The starting design is a 71-residue minibinder, a helix and three strands, set against competence protein ComK from Paraliobacillus ryukyuensis.

Target: MGHIKQNYSNTICKHYIVSNNTLAIVPVRAINFDAIAYEKERTIQVRQTPLQIIKASCIHHGATYEGRRRASCHLLGLVQKVPIVMNERPLIYSFPSQSAHNFSASWVFAKHILHITAHPNKAIQQTIITFHNKQQLFLNESTYAPTNKAMYL

Starting binder: MSLEEKLFEVAMELRDEVIEGFEETGLNTMYKWAEFEFGGRRYIALLKFRKDPETGKITAQLVNAMSMPIR

Predicted starting complex, target first:
């Protein structure tokens, strides 16, 4: 699997607000910052945890994280990877890789995802998120079970 | 048209992209997010696609969905 070389900018930021360019926000354990925000053309080190970034971004766009979480609907009764809609125009929505309160949770912006696959080596329990620009994010998580009958295409 | 029929239509619209993804990755399973409108609401859904390695037939299954009113 190939890796695309990217123009690299490591700007340290105290207050990051998600935008239409945000692909993912990943927690890190570093002395000087608590998250990395991956954008289409740059990578930003942020002195906020991923959840702090999400909460601040929700407020920036006009409603609290908690209000937006409560407003989410589960039309078909399915409960895993429920996205939070942070803005409607442009549409910005994100889901956590695991429980939102878990330190290890990454927040991924699904609009930019081409596909999600399991690692081809079954001994490696990672999920690979491939974005439309072919950037990839590897998460230490298993894939999800479907809940309904298959549709034959 | 029912929501189930709309989901089938959406999955069929993604079929060529899914085939391309299977060819690029060499894998037989992938997940994709899809957005669509139905019954005055916008939907955001996660679909699981599988390819039968012997026949090449492709199936889709719903994993998760949410909706919101269109404004």
């Amino acid at each position: 699997m190939g890796h695309i070389k990217q123009n690299y900018s490591n700007t340290i930021c105290k207050h990051y607000i998600v935008s239409n360019n945000t692909l993912a926000i990943v927690p890190v354990r570093a002395i000087n910052f608590d998250a990395i925000a991956y954008e289409k053309e740059r990578t930003i080190q942020v002195r906020q945890t991923p959840l702090q970034i999400i909460k601040a971004s929700c407020i920036h766009h006009g409603a609290t994280y908690e209000g937006r979480r409560r407003a989410s609907c589960h039309l078909l009764g399915l409960v895993q990877k429920v996205p939070i809609v942070m803005n409607e125009r442009p549409l910005i929505y994100s889901f956590p890789s695991q429980s939102a309160h878990n330190f290890s949770a990454s927040w991924v912006f699904a609009k930019h995802i081409l596909h999600i696959t399991a690692h081809p080596n079954k001994a490696i329990q990672q999920t690979i998120i491939t974005f439309h620009n072919k950037q990839q994010l590897f998460l230490n998580e298993s894939t999800y079970a479907p809940t309904n009958k298959a549709m034959y295409l | 048209m029912s929501l189930e029929e709309k989901l089938f239509e959406v999955a069929m619209e993604l079929r060529d992209e899914v085939i391309e993804g299977f060819e690029e990755t060499g894998l037989n399973t992938m997940y994709k997010w899809a957005e669509f409108e139905f019954g005055g609401r916008r939907y955001i859904a996660l679909l699981k696609f599988r390819k039968d390695p012997e026949t090449g037939k492709i199936t889709a299954q719903l994993v998760n969905a949410m909706s919101m009113p269109i404004r």

The binder's first strand forms a backbone hydrogen bond from Y31 to target I116, while W33 rests against target P83, F95 and A110. Its third strand pairs with the target's tail, T147 to L153, then reaches target V85 and L91 through M68. The helix covers target M151 and L153. Structures and outcomes here all come from computation, and none has been confirmed by experiment.

Each variant is built on the baseline, the best design so far. Residues named below belong to the binder up to number 71 and to the target beyond it.

If T29V+K57R+N64Q is applied to the binder, predicted binding goes up. N64 lay against target L78 and hydrogen-bonded to the backbone of Q80 and K81; the longer Q64 keeps the Q80 bond and leans on that residue. V29 only grazes T117, as threonine did, and position 57 has no steady contact either way. Nearby, binder A65 gains a backbone bond with target L76, while L62 loses one with T147. No edit can take sole credit, and all three enter the baseline.

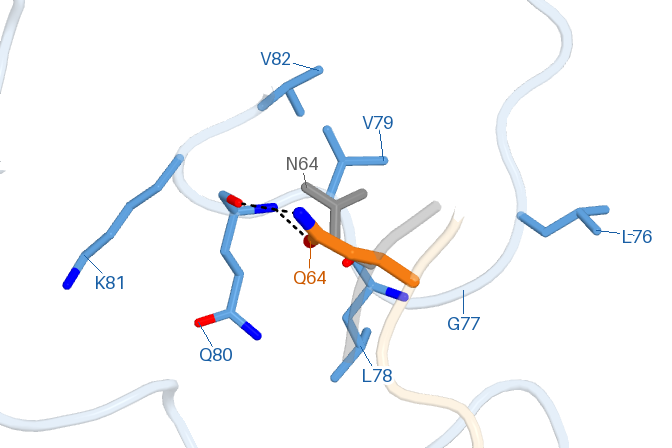
N64Q beside target L78, Q80 and K81, with the old side chain gray, the new one orange and target residues blue. Each close-up shows one of several predicted models, with close polar atoms joined by dashes; the text follows the consensus of the predictions, so the two can differ.

The E17I+V29H+W33Y variant probably binds far worse, by the prediction. Tyrosine at 33 keeps target F95 and A110 and adds I113, but gives up P83, so the broader tryptophan ring may fill this hydrophobic patch better. I17 loses the helix's contact with target L114, and H29 hardly reaches the target. Any of the three could contribute.

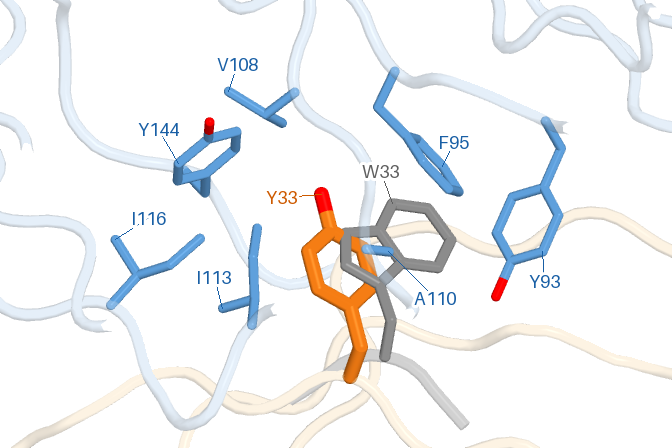
W33Y among target F95, A110 and I113.

In the modelling, E17L+Q61L+R71H appears to compromise binding severely. Histidine at the binder's end still touches target E88 but loses arginine's salt bridge to it and the backbone bond to R89. L17 leaves target L114. L61 makes closer contact than glutamine did, against P146, K149 and A150, so added contact at one site does not ensure a better design.

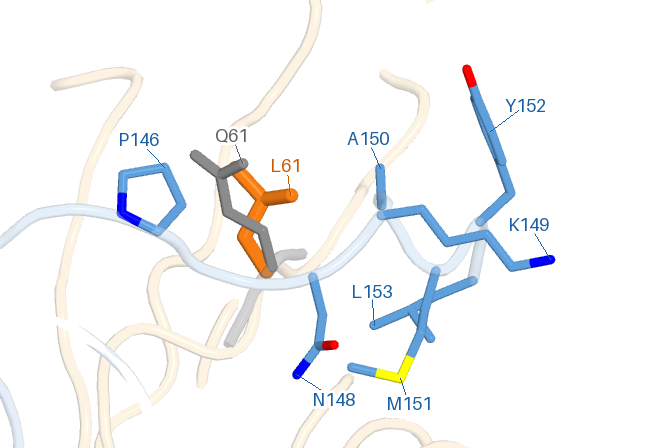
Q61L beside target P146, K149 and A150.

It seems from the prediction that the K32W variant binds much less strongly than the baseline. K32, in the first strand, hydrogen-bonds to the backbone of target L114 and lies along H115. With tryptophan, the model cannot place the binder reliably. A bulky ring presumably cannot stand in for a flexible chain tipped with a hydrogen-bond donor.

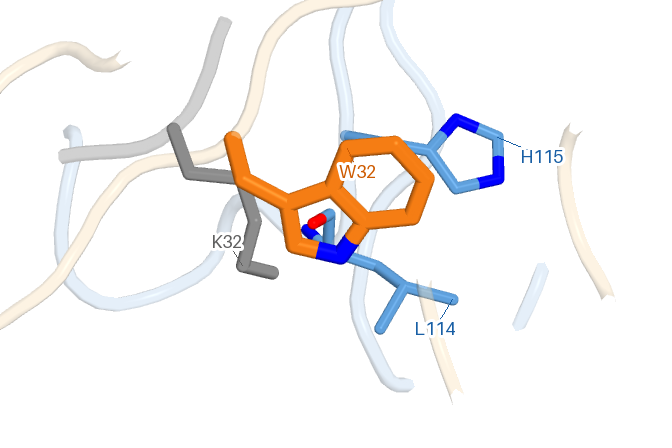
K32W beside target L114 and H115.

Seemingly, the M68I variant's predicted affinity is higher than the baseline's. Methionine, late in the third strand, touched only target V85; isoleucine also reaches C73 and E88. Its branched side chain favors strand geometry and may seat this end more firmly. Farther away, binder K48 and Q61 regain contact with target P146. M68I joins the baseline.

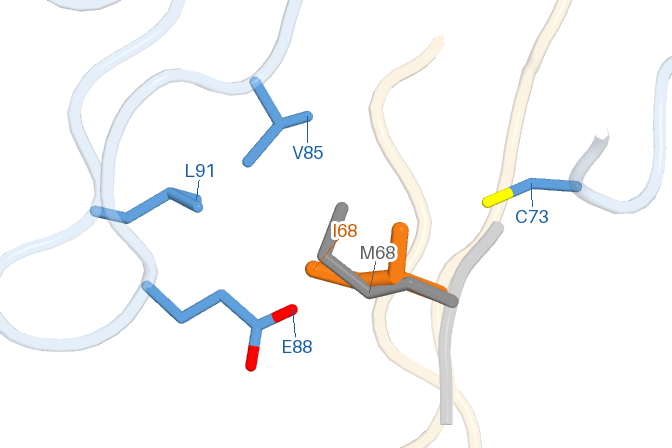
M68I among target C73, V85 and E88.

If A65L is applied, computed binding drops sharply. A65 sits against target L76 and shares a backbone hydrogen bond with it, whereas leucine loses the bond and only brushes L76. The likely reason is that a larger side chain holds the two backbones apart.

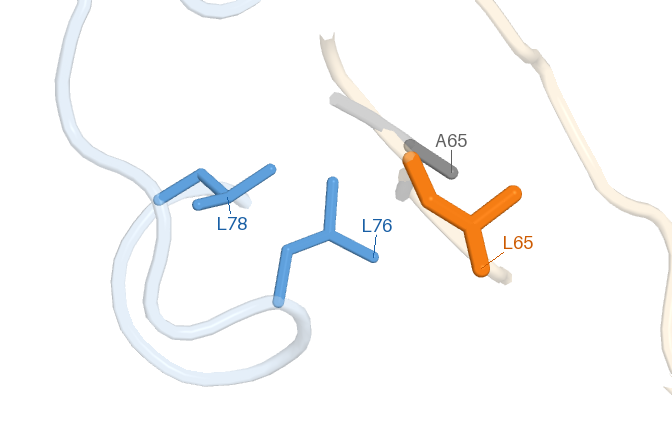
A65L beside target L76 and L78.

The R41K+I44G+M66F variant is expected to bind far worse, and yields no trustworthy arrangement of the complex. In the baseline, R41 contacts target H74, I44 covers L91 and Y93, and M66 meets C73 and P83. Glycine removes a hydrophobic side chain and may loosen the second strand, while phenylalanine may crowd methionine's site. These effects cannot be separated.

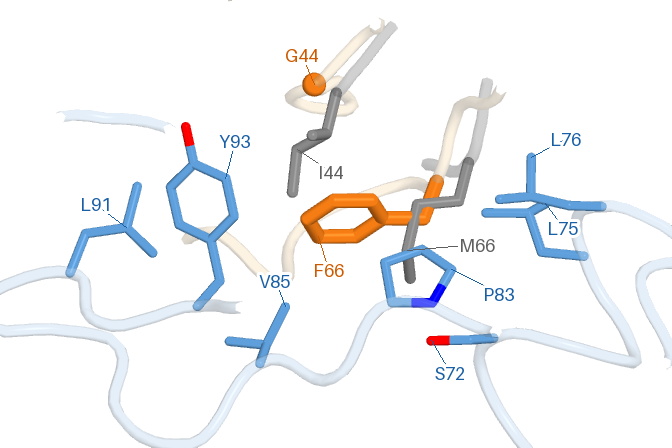
M66F and I44G with target P83, V85, L91 and Y93.

By the calculation, E17G+E24D+A65V appears to weaken binding greatly. On the helix, G17 loses target L114, and the shorter D24 loses the salt bridge to K134. V65 gives up the backbone bond with L76 just as leucine did, which supports a size limit there, though the helix edits may share the cost.

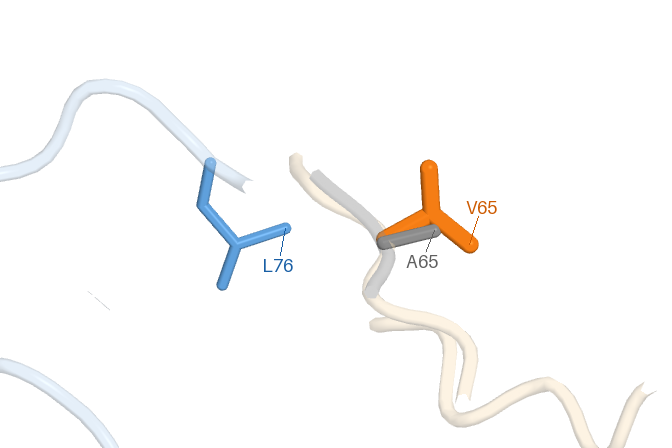
A65V beside target L76.

The M30I+Q64N+S67Q variant seems, as modelled, to bind much less strongly than the baseline. I30 keeps methionine's contact with target H115. N64 loses the hydrogen bond to Q80, and Q67 loses serine's backbone bond with H74. Weaker attachment along the third strand is a plausible cause, but this does not isolate the value of Q64.

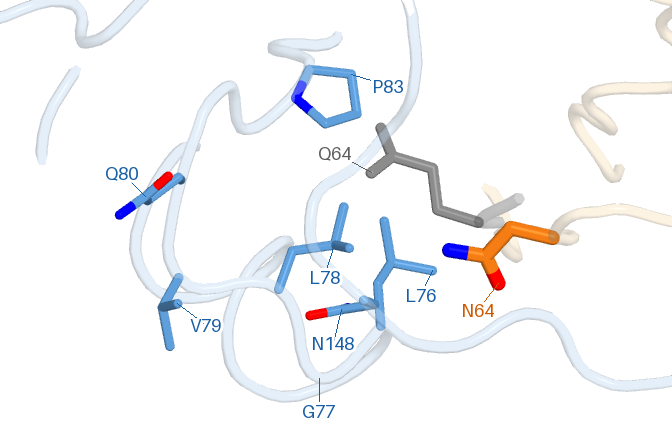
Q64N near target L78, V79 and Q80.

The E35R variant's computed affinity is far lower than the baseline's. E35, in the first strand, lies against target L91 and Y93 and hydrogen-bonds to Y93. With arginine, no dependable binding position emerges. Arginine is longer, cannot accept a hydrogen bond through its side chain and brings positive charge near target K111, any of which might matter.

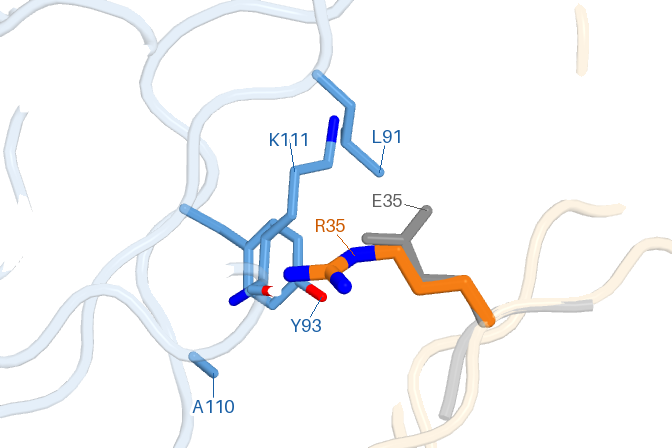
E35R laid onto the baseline's pose, with target L91, Y93 and K111.

If R41E+I44E+L62G is applied, predicted binding falls steeply, and the binder's placement becomes uncertain. The edits reverse a charge beside target H74, put a carboxylate against L91 and Y93, and remove the leucine side chain at a position bonded to T147. Both variants that take away I44 fare badly, consistent with a need for hydrophobic cover, but both carry other edits.

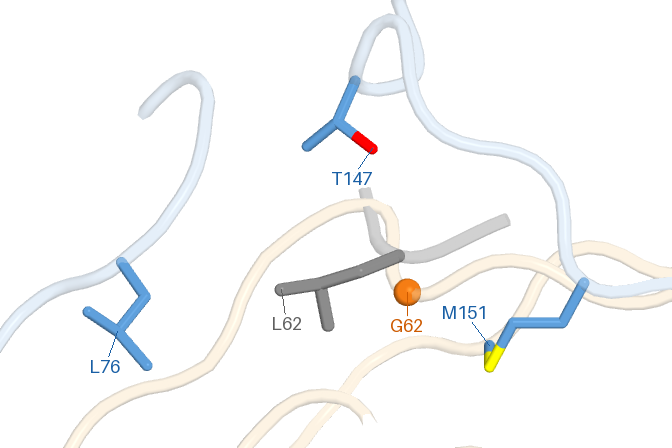
L62G laid onto the baseline's pose, with target L76, T147 and M151.

The R57Q+Q61L+S67N variant probably binds worse, according to the model. Q57 keeps little of arginine's contact with target Y152. L61 touches T147, K149 and A150 but cannot make glutamine's hydrogen bond to the T147 backbone. N67, like Q67 before it, loses the backbone pairing with H74, hinting that this position suits a small residue.

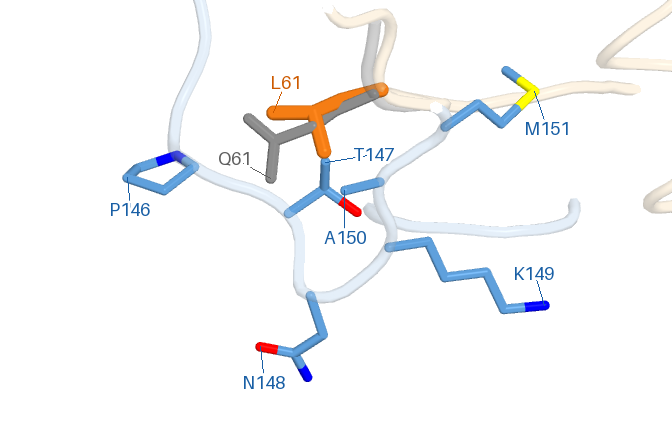
Q61L beside target T147, K149 and A150.

In the prediction, F8A appears to be neutral. Alanine loses the helix phenylalanine's contacts with target M151 and L153, and binder I58 also loses its backbone bond with L153. The contacts do not explain why this costs so little; perhaps the tail's tip contributes less than it appears to. The baseline keeps F8.

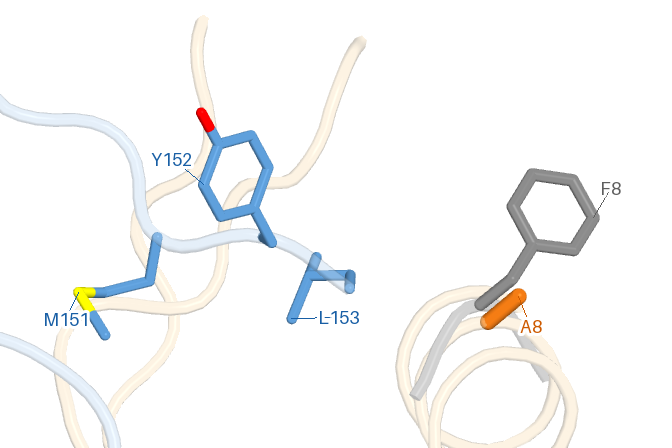
F8A near target M151, Y152 and L153.

It seems that the E17Q+R42F+A60W variant is modelled to bind less strongly than the baseline. A60 shares a backbone bond with target M151 and touches L153; tryptophan loses both, and binder F8 and A11 lose their hold on the tail too. The large ring may push the tail away. F42 preserves arginine's contact with target L91, while Q17 only skims L114 and H132.

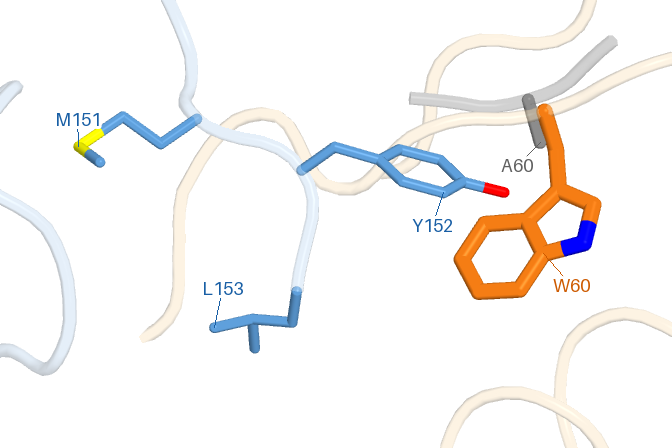
A60W beside target M151, Y152 and L153.

Seemingly, the A11I variant's predicted affinity is lower than the baseline's. Isoleucine on the helix still touches target L153, but binder F8 loses M151. Since removing F8's ring was tolerated, that loss is an unconvincing explanation. The extra bulk may instead disturb how the helix and tail sit.

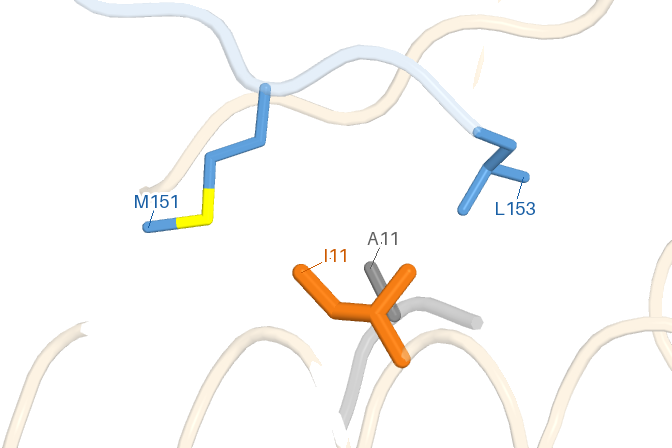
A11I beside target M151 and L153.

If L46Y is applied, binding is expected to go down. Tyrosine in the second strand retains leucine's contact with target Y144 and adds I116. However, binder Q61 loses its hydrogen bond to T147, and L62 its backbone pairing with that residue. The ring may gain its contact by displacing the neighboring tail.

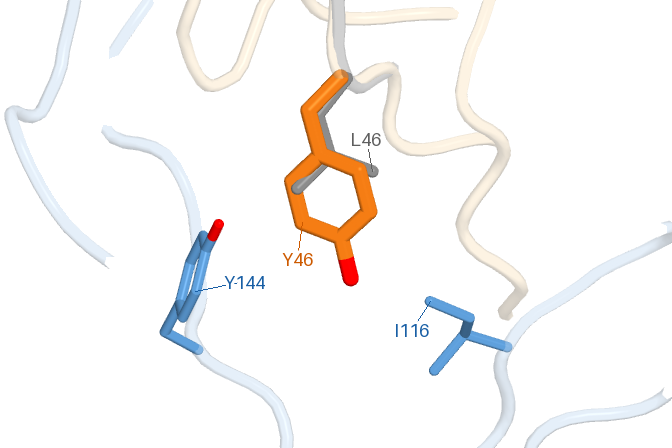
L46Y beside target I116 and Y144.

The E35N variant probably binds about equally well, as computed. Asparagine preserves the contacts with target L91 and Y93 and the hydrogen bond to Y93. Taken with E35R, this suggests that the site needs a modestly sized hydrogen-bond partner more than a negative charge. E35 stays in the baseline.

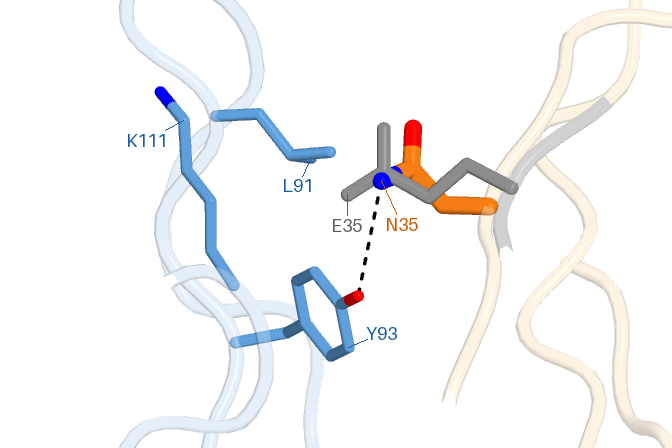
E35N beside target L91, Y93 and K111.

In the modelling, A60V+L62F+V63T appears to compromise binding heavily. V60 keeps alanine's contacts. F62 shifts toward target N148 and loses leucine's backbone-to-backbone bond with T147, though other hydrogen bonds remain. The more polar T63 keeps P146 and gains A145 and T147, but loses Y144 and the backbone pairing with L78. The inferred cost lies in this rearranged middle of the third strand.

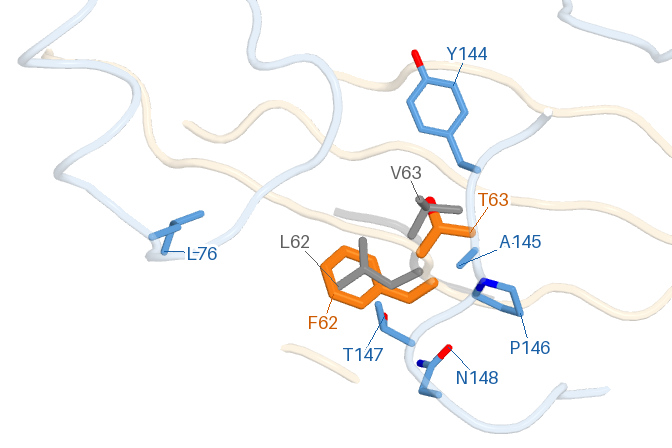
V63T and L62F with target Y144, P146, T147 and N148.

The best design overall is T29V+K57R+N64Q+M68I, which has a confidently modelled interface and is predicted to bind far better than the start.

Final binder: MSLEEKLFEVAMELRDEVIEGFEETGLNVMYKWAEFEFGGRRYIALLKFRKDPETGRITAQLVQAMSIPIR

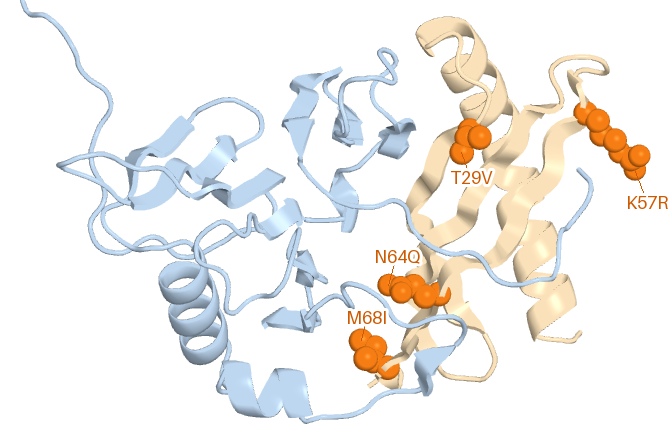
The final complex, target pale blue and binder pale orange, with side chains that differ from the start as orange spheres.

For this target, the predictions favor a third strand that pairs its backbone with target H74, L76 and L78 and with the tail at T147 and M151. Binder position 65 prefers alanine, and position 68 a branched hydrophobe, isoleucine, against target C73, V85 and E88. Grouped edits give weaker support to L62, V63, a small residue at 67, and glutamines at 61 and 64 that reach the target's backbone.

On the other strands, the predictions favor lysine at 32 for the backbone of target L114, glutamate or asparagine at 35 for Y93, and leucine at 46 against Y144. Less certainly, they favor W33 and I44 on the hydrophobic surface around target F95 and Y93, and E24 opposite target K134. The ring of binder F8 appears dispensable. The changes to avoid are added bulk at 11, 32, 46, 65 and perhaps 60, and arginine at 35, with particular caution toward any side chain that gains contact at the expense of backbone pairing.